A binder to this bacterial integrase faces a mixed surface. The site combines aromatic and aliphatic side chains on helices, charged residues that are costly to strip of water, and a glycine-containing loop whose backbone offers hydrogen bonds. The binder, a nanobody, has to cover the nonpolar parts without leaving buried polar groups unpaired.

Target sequence: MSTISKGDLQFTYSWTAIRGDDPRLTGKPDDVLLNRHEGYEVLPFINSFCSRHNFGGAQATKAHALKAERLIRNQLPSNIRSRQHVSEWLVKYWGTYQ

Starting nanobody: QVQLQESGGGLVQAGGSLRLSCKASGIIFSYAIMTWYRQAPGKERELVALILGESFTNTVDSVKGRFTISRDNVQNTVYLEMNNLKPEDTAVYYCNAFLYSSYRDYWGQGTQVTVSS

This is the structural model for those sequences.
Amino acid sequence: MSTISKGDLQFTYSWTAIRGDDPRLTGKPDDVLLNRHEGYEVLPFINSFCSRHNFGGAQATKAHALKAERLIRNQLPSNIRSRQHVSEWLVKYWGTYQ
Amino acid sequence: QVQLQESGGGLVQAGGSLRLSCKASGIIFSYAIMTWYRQAPGKERELVALILGESFTNTVDSVKGRFTISRDNVQNTVYLEMNNLKPEDTAVYYCNAFLYSSYRDYWGQGTQVTVSS
Repeated sequence: MSTISKGDLQFTYSWTAIRGDDPRLTGKPDDVLLNRHEGYEVLPFINSFCSRHNFGGAQATKAHALKAERLIRNQLPSNIRSRQHVSEWLVKYWGTYQ
Repeated sequence: QVQLQESGGGLVQAGGSLRLSCKASGIIFSYAIMTWYRQAPGKERELVALILGESFTNTVDSVKGRFTISRDNVQNTVYLEMNNLKPEDTAVYYCNAFLYSSYRDYWGQGTQVTVSS
């Protein structure tokens, strides 16, 4: 279930076509690198992160997904690159940034 | 190896207080989502409070102002301070940890809280 759609994204991304069976389309947090400039990777990543975490509510909100997007764009260090490490970074710093 | 051990449950009168503890091993709290859940008889398990990483905490509206989640990183322990307890708070309380390193939830065995009128 998607928390946000392409039209909700706050920043400009590339939208390079990729194969429909590519595991990067699922947003699953693994050791595969996240291309933070590619919308086909970022959007499902954010939605997967939010589907896993409800932040104390019944489910994650659009505001939670947009916060994740802002943190990835504006705060995430360049050396944090795998989907697992990005997810851990988001968990660690969720309360630190808006 | 991740292990969670709850303690601190018991029988308490309405209006009373309890402090639940969840001793964790094998967890670096800054990378973990630590959550208290509860399950009353005949009801689904429900989230009560959580800590996300280092600084984000939240509690559900039904216990906001009465329950506080906190942690002690030296003792590797998560706490749930429960004040002004009500009979509807009667439940088994469970500690949960989620880690991206294993992509798994880990559960304690639960501790019973019973609030009598």

All structures and binding outcomes here are computed, and none is measured. Numbering runs sequentially along each chain, not by an antibody scheme. Swaps are always in the binder, and each variant is compared with the parent, the best design so far.

The first variant pairs Tyr31Ser in CDR1 with Glu54Gly in CDR2. Tyr31 rests on target Glu88, while Glu54 lies against target Lys92 and shares a backbone hydrogen bond with it. The pair comes out far behind in the prediction. Both new residues merely graze the target, and binder Ser30 loses Lys92, so the smaller residues probably leave this helix poorly covered.

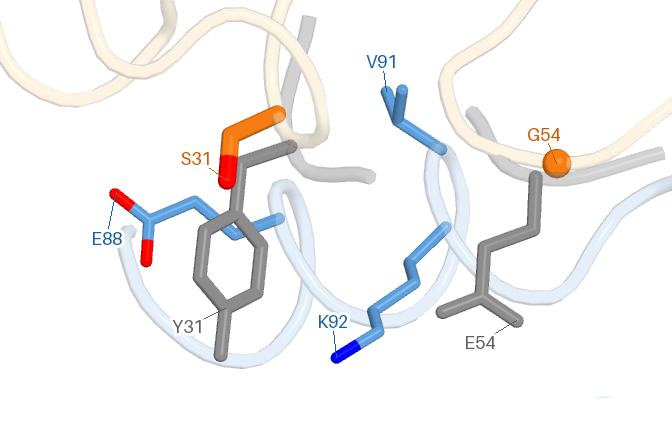
Tyr31Ser and Glu54Gly near target Glu88, Val91 and Lys92, with old side chains gray, new ones orange and target residues blue. In every panel, a dashed line is a polar contact in that particular model; the text counts only contacts that most of the models share.

Ser30Gln, Leu52Trp and Phe56Tyr come next. Ser30 touches target Lys92; in CDR2, Leu52 and Phe56 share target Phe55 and Trp94, and Leu52 also meets Val91. The prediction puts this variant far behind. The nanobody docks differently: Gln30 has no stable partner, Trp52 meets target Phe49, Ser87 and Val91, and Tyr56 hydrogen-bonds to target His53. The added bulk may not fit the parent's arrangement.

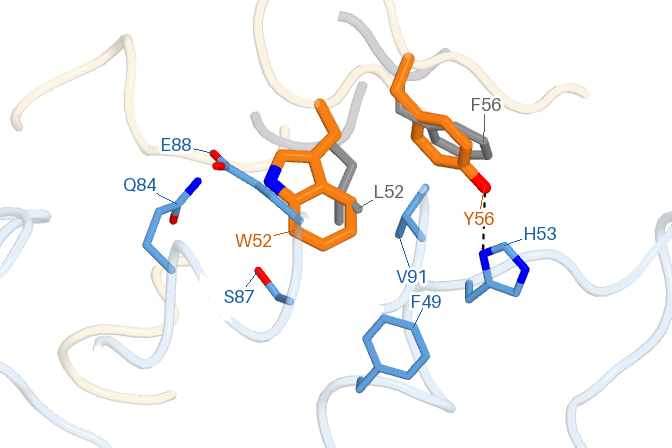
Leu52Trp and Phe56Tyr near target Phe49, His53 and Val91, with the old binder overlaid on the new pose.

Phe56Tyr is now combined with Tyr100Ser and Tyr103Glu in CDR3. Phe56 lies on target Phe55 and Trp94, and Tyr103 on target Pro29. Tyr100 spans target Pro29, Phe49, His53, Ser87, Glu88 and Val91, hydrogen-bonding to His53. The combination lands far behind, with no reliable predicted placement. Removing so widely engaged a ring with nothing to replace it is a plausible cause.

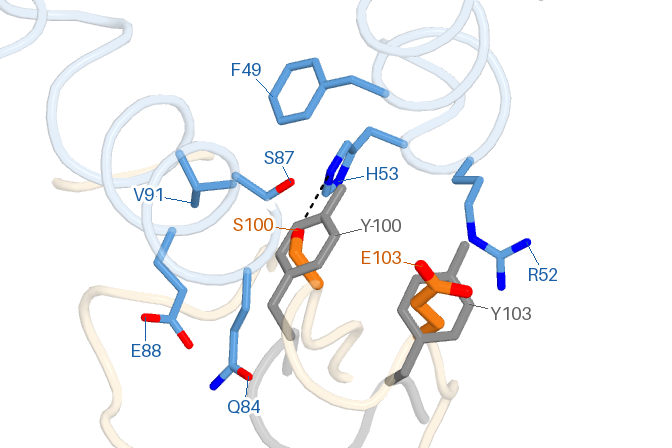
Tyr100Ser and Tyr103Glu near target Phe49, Arg52, His53 and Val91.

Glu54Tyr, Phe98Gln and Tyr103Ile change the residues that meet target Lys92, the Arg52 and His53 pair, and Pro29, respectively. This variant falls far behind in the prediction. Its docking is uncertain, so contacts cannot explain the result, though CDR3 gives up aromatic surface.

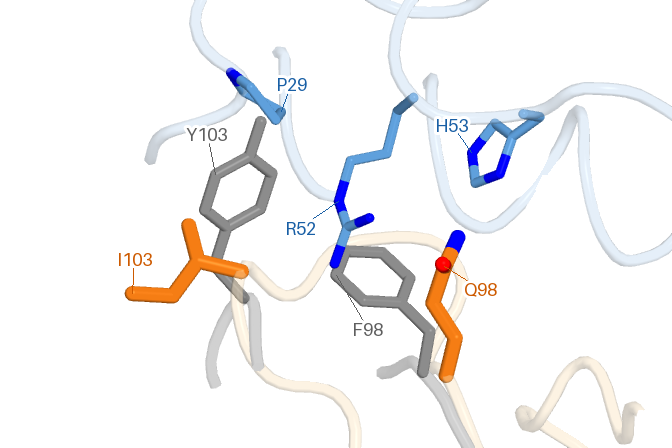
Tyr103Ile and Phe98Gln overlaid on the parent's pose, near target Pro29, Arg52 and His53.

Another variant carries Ala32Asn, Asn58Asp and Ser101Glu. Asn58 hydrogen-bonds to the backbone of target Phe55, whereas Ala32 only brushes target Val91, and Ser101 target Gln84 and Glu88. The computed result is far behind, without a dependable pose. Aspartate lacks asparagine's side-chain hydrogen-bond donor, and Glu101 might repel target Glu88; either could contribute.

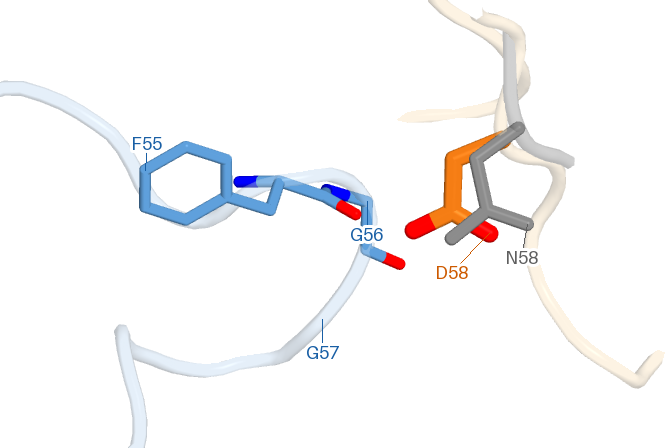
Asn58Asp overlaid on the parent's pose, beside target Phe55, Gly56 and Gly57.

Leu50Phe, Gly53Leu and Tyr100Met go in together. Leu50 sits on target Phe55 and Gly56, Gly53 skims target Val91 and Lys92, and Tyr100 covers the patch around target His53. Again the prediction is far behind, and no clear complex emerges. The larger CDR2 residues may crowd the interface, while methionine cannot reproduce tyrosine's ring or hydroxyl.

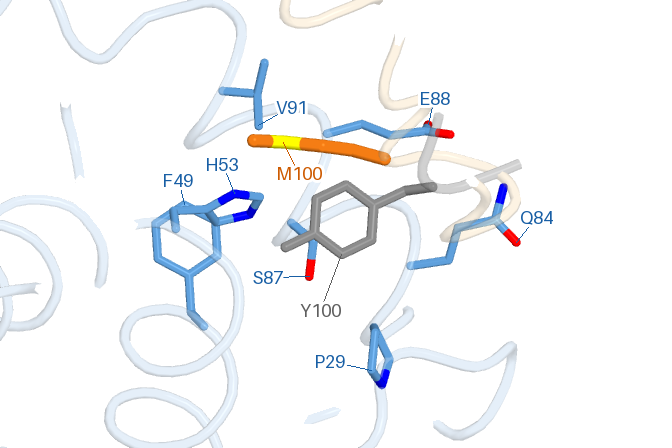
Tyr100Met overlaid on the parent's pose, near target Phe49, His53 and Val91.

With Ser30Phe, Tyr100Asn and Tyr103Trp, the contacts in play are Ser30 on target Lys92, Tyr100 on the His53 patch and Tyr103 on target Pro29. The set comes out far behind and cannot be modelled in a definite position. Rings added at binder positions 30 and 103 apparently do not compensate for the one removed at 100.

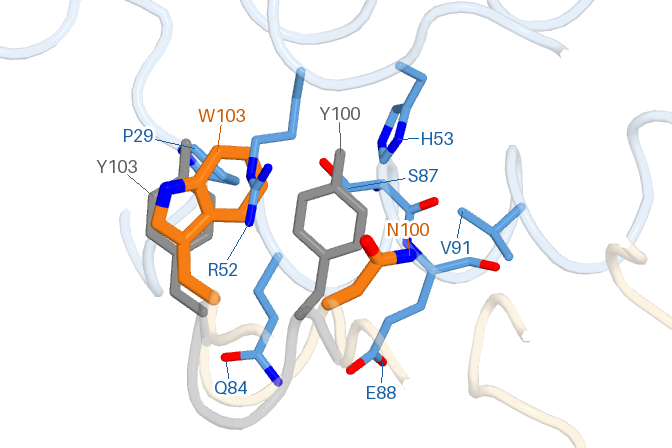
Tyr100Asn and Tyr103Trp overlaid on the parent's pose, near target Pro29, Arg52 and His53.

Asn58Thr and Tyr103Ile replace the amide bonded to the target's Phe55 backbone and the ring resting on its Pro29. In the prediction they finish far behind. Thr58 only grazes target Asn54 and Phe55, Ile103 hardly reaches target Arg52, and binder Tyr100 loses Pro29. Threonine may be too short to keep the hydrogen bond, although the lost packing could matter as much.

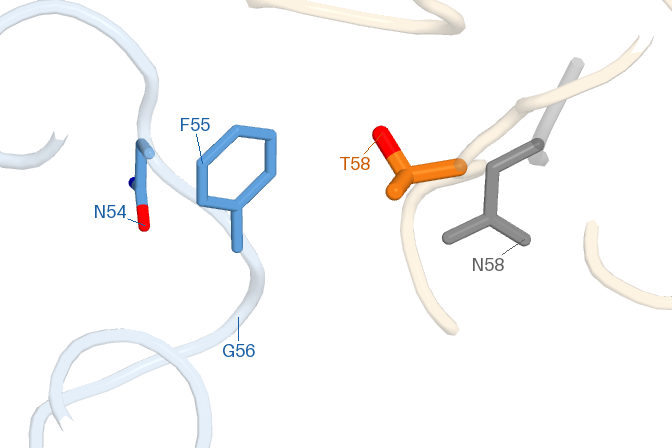
Asn58Thr beside target Asn54, Phe55 and Gly56.

Gly53Val and Ser101Asp alter light contacts, Gly53 with target Val91 and Lys92, and Ser101 with target Gln84 and Glu88. The variant is predicted far behind, its placement unresolved. As with leucine earlier, binder position 53 may lack room for a side chain, and an acid again sits where target Glu88 could repel it.

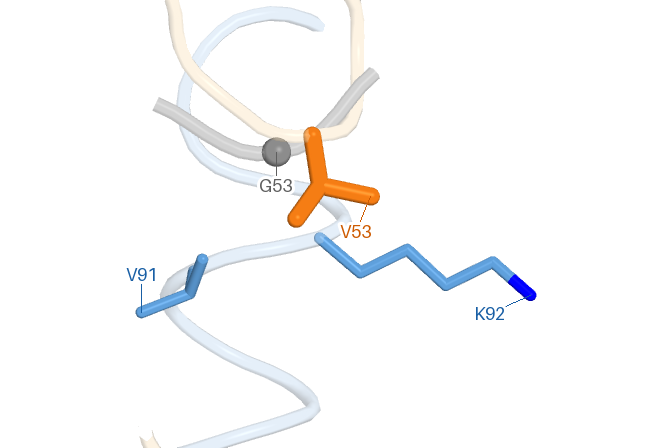
Gly53Val overlaid on the parent's pose, beside target Val91 and Lys92.

Next are Leu52Trp, Phe98Lys and Asp105Tyr. Leu52 contacts target Phe55, Val91 and Trp94, Phe98 leans on target Arg52 and His53, and Asp105 forms a salt bridge with that arginine. The prediction leaves the trio far behind, with no trustworthy pose. Removing an acid while adding a positive charge near Arg52 is probably unfavorable, whatever the tryptophan contributes.

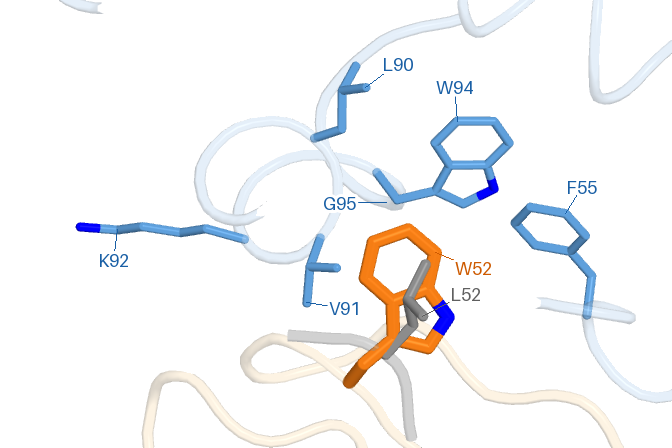
Leu52Trp overlaid on the parent's pose, near target Phe55, Val91 and Trp94.

Phe98Glu and Tyr103Trp replace the CDR3 rings lying on target Arg52 and His53 and on target Pro29, respectively. This variant comes out behind in the prediction. Glu98 forms a salt bridge with Arg52, and Trp103 touches target Asp30, Arg52 and Gln84. However, binder Asp105 loses its own bridge and Tyr100 trades Pro29 for Arg52, so the new contacts seem mostly to displace old ones.

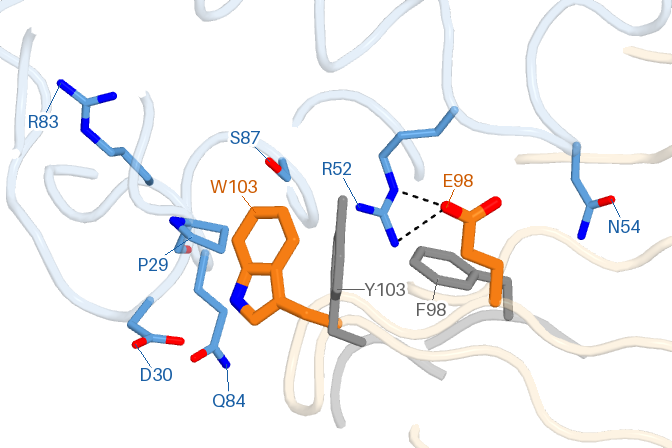
Tyr103Trp and Phe98Glu near target Pro29, Asp30, Arg52 and Gln84.

Tyr31Gly, Ile33Leu and Tyr103Leu follow. Tyr31 meets target Glu88, Ile33 target His53 and Val91, and Tyr103 target Pro29. The modelled outcome is far behind the parent. The nanobody shifts, putting Leu33 on target Arg52 and His53 and Leu103 on target Pro44, with Gly31 just brushing Gln84. The original side chains probably help set the orientation.

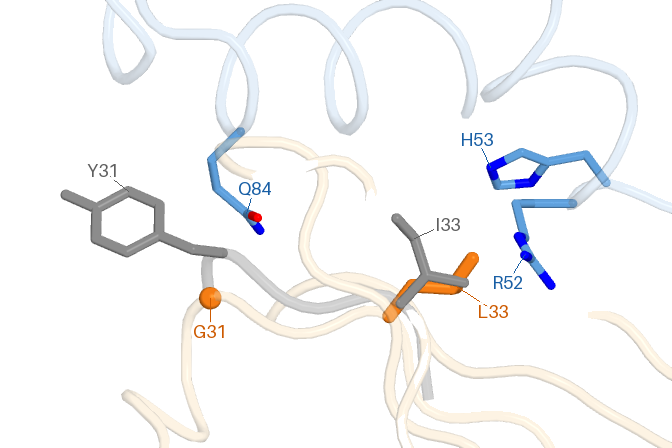
Ile33Leu and Tyr31Gly near target Arg52, His53 and Gln84, with the old binder overlaid on the new pose.

Leu52Trp is next combined with Tyr100Ser and Tyr103Glu. Leu52 touches target Phe55, Val91 and Trp94, Tyr100 covers the patch including target Phe49, His53 and Val91, and Tyr103 meets target Pro29. The variant comes out ahead in the prediction and becomes the parent.

Trp52 keeps leucine's partners, adds target Phe49, His53 and Asn54, and hydrogen-bonds to the Asn54 backbone. Ser100 retains a hydrogen bond to His53, and Glu103 takes over the Arg52 salt bridge from binder Asp105. Binder Tyr37 and Leu50 gain target Asn54 and Ser101 gains Gln84, while binder Phe56 loses Phe55. Each swap has appeared in a losing variant, which suggests that they depend on one another: the small serine may free space for the indole, which in turn covers surface that the tyrosine vacates.

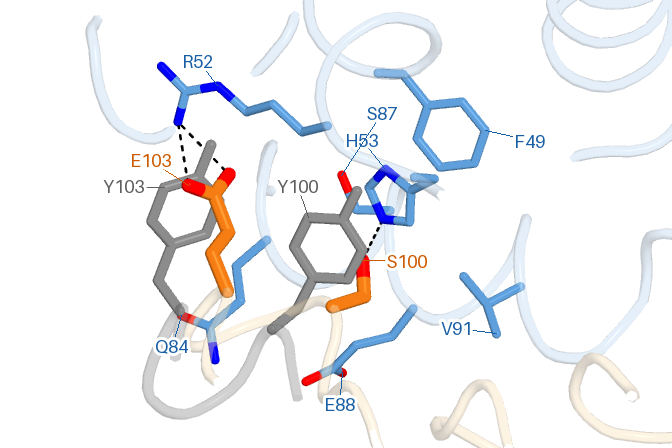
Tyr100Ser and Tyr103Glu near target Phe49, Arg52, His53 and Gln84.

On this parent come Leu50Ser, Gly53Arg and Ser101Glu. Leu50 lies along target Asn54, Phe55 and Gly56, Gly53 skims target Val91 and Lys92, and Ser101 touches target Gln84 and hydrogen-bonds to Glu88. The prediction places the variant far behind and settles on no firm pose. Lost loop packing, crowding at position 53 and repulsion from Glu88 are all possible causes.

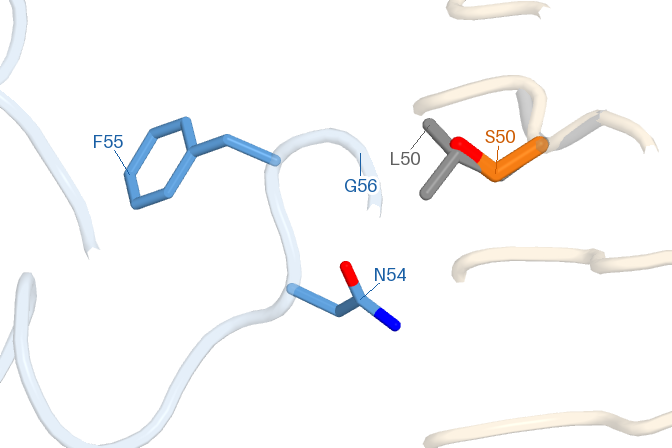
Leu50Ser overlaid on the parent's pose, beside target Asn54, Phe55 and Gly56.

Ser30Gln, Ala32Ser and Glu54Gly go in together. Ser30 and Glu54 both touch target Lys92, Glu54 also through a backbone hydrogen bond, and Ala32 brushes target Val91. Predicted ahead, this variant is carried forward. Gln30 touches Lys92, Ser32 still only brushes Val91, and Gly54 keeps the backbone bond. Binder Gly53 gains a backbone bond to Val91 and Phe56 regains target Phe55, while framework Tyr37 and Leu47 lose their contacts. Glycine's flexibility may let CDR2 settle against the helix, but Glu54Gly is not isolated here and earlier lost alongside Tyr31Ser.

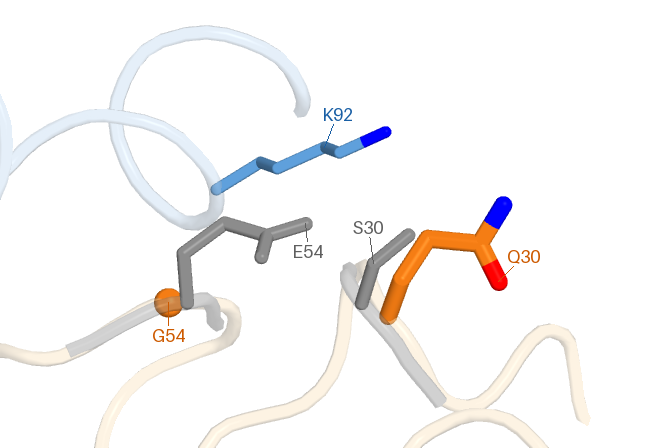
Glu54Gly and Ser30Gln beside target Lys92.

Ile28Thr and Phe56Tyr change a CDR1 residue with no lasting target contact and the CDR2 ring on target Phe55 and Trp94. The pair comes out ahead in the prediction, and both swaps join the parent. Tyr56 stays on Trp94 and hydrogen-bonds to the Phe55 backbone; Thr28 remains unengaged, and binder Ser101 loses its packing on Glu88. The new hydroxyl is the likelier explanation, though untested alone, and its presence in earlier losing variants suggests that the surrounding residues matter.

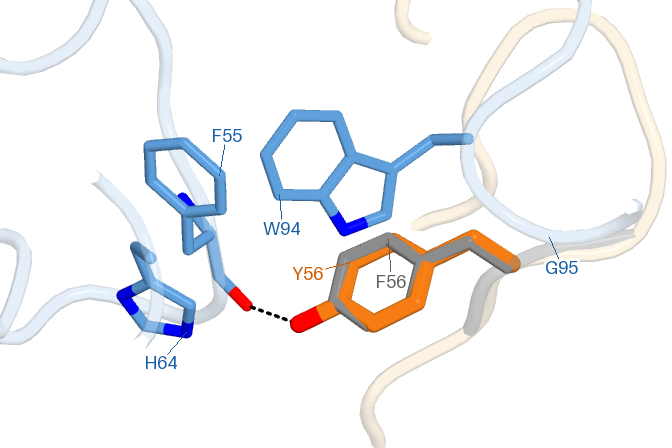
Phe56Tyr near target Phe55, His64, Trp94 and Gly95.

Tyr31Glu, Leu50Lys and Ser101Leu follow. Tyr31 now rests on target Glu88 and Lys92, Leu50 on the target loop from Asn54 to Gly56, and Ser101 on target Gln84. The computed result falls far behind, with no credible docking. An acid near Glu88 and a lysine against an uncharged loop could both be costly.

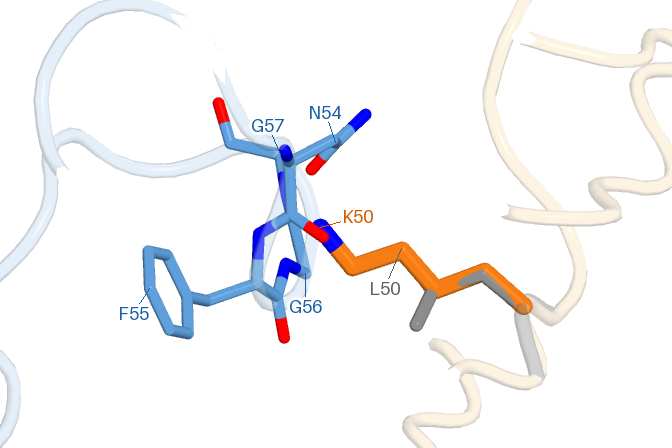
Leu50Lys overlaid on the parent's pose, beside target Asn54, Phe55, Gly56 and Gly57.

Tyr31His and Glu103Asp alter the ring on target Glu88 and Lys92 and the acid paired with target Arg52. This variant ends up far behind in the prediction, and its pose is too uncertain to show why. Aspartate keeps the charge but may lack the reach, while histidine offers a smaller packing surface.

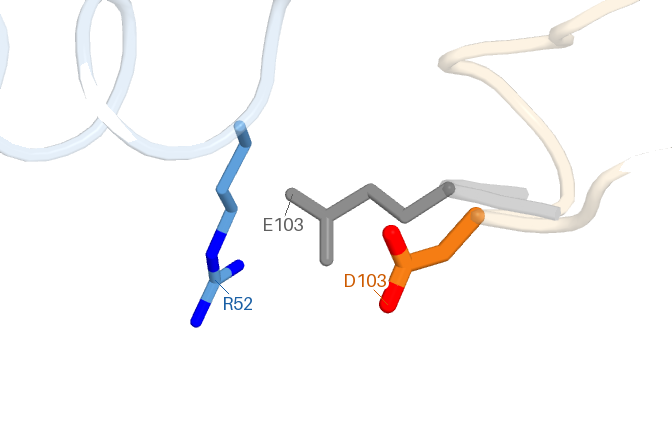
Glu103Asp overlaid on the parent's pose, beside target Arg52.

The best design overall carries Ile28Thr, Ser30Gln, Ala32Ser, Leu52Trp, Glu54Gly, Phe56Tyr, Tyr100Ser and Tyr103Glu. It comes out far ahead of the start in the prediction, with a confidently modelled interface.

Final nanobody: QVQLQESGGGLVQAGGSLRLSCKASGITFQYSIMTWYRQAPGKERELVALIWGGSYTNTVDSVKGRFTISRDNVQNTVYLEMNNLKPEDTAVYYCNAFLSSSERDYWGQGTQVTVSS

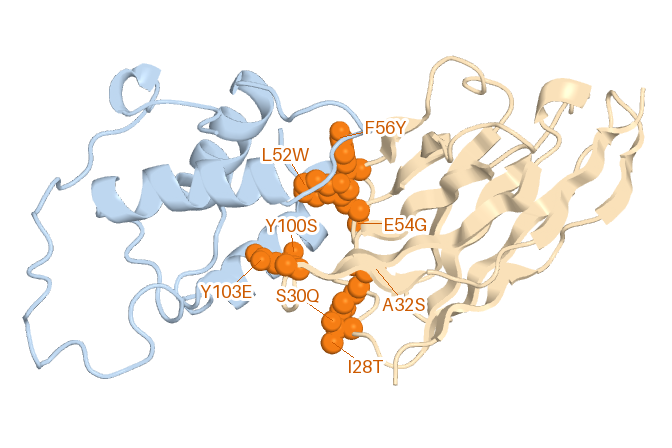
The whole final complex, with the target pale blue, the binder pale orange and side chains that differ from the start as orange spheres.

For this target, the predictions favor an interface centered on CDR2. Tryptophan at binder position 52 covers target Phe49, His53, Phe55, Val91 and Trp94, and is favored together with a small hydrogen-bonding serine at 100 and a glutamate at 103 that reaches target Arg52. Along the target loop, the preferred binder residues are an aliphatic Leu50, plus Tyr56 and Asn58 to bond with the Phe55 backbone. Glycines at binder positions 53 and 54 pair their backbones with target Val91 and Lys92. Around this core, the binder keeps aromatic Tyr31 and Phe98, nonpolar Ile33 and a small, neutral Ser101.

The predictions disfavor variants that put a bulky side chain at binder position 53, an acid at 101, a polar residue at 50 or 98, or a smaller residue at 31. They also disfavor those that add Trp52 while keeping Tyr100, or remove Tyr100 without adding Trp52. Because every variant changes several residues, these preferences apply most safely to the combinations in which they appear.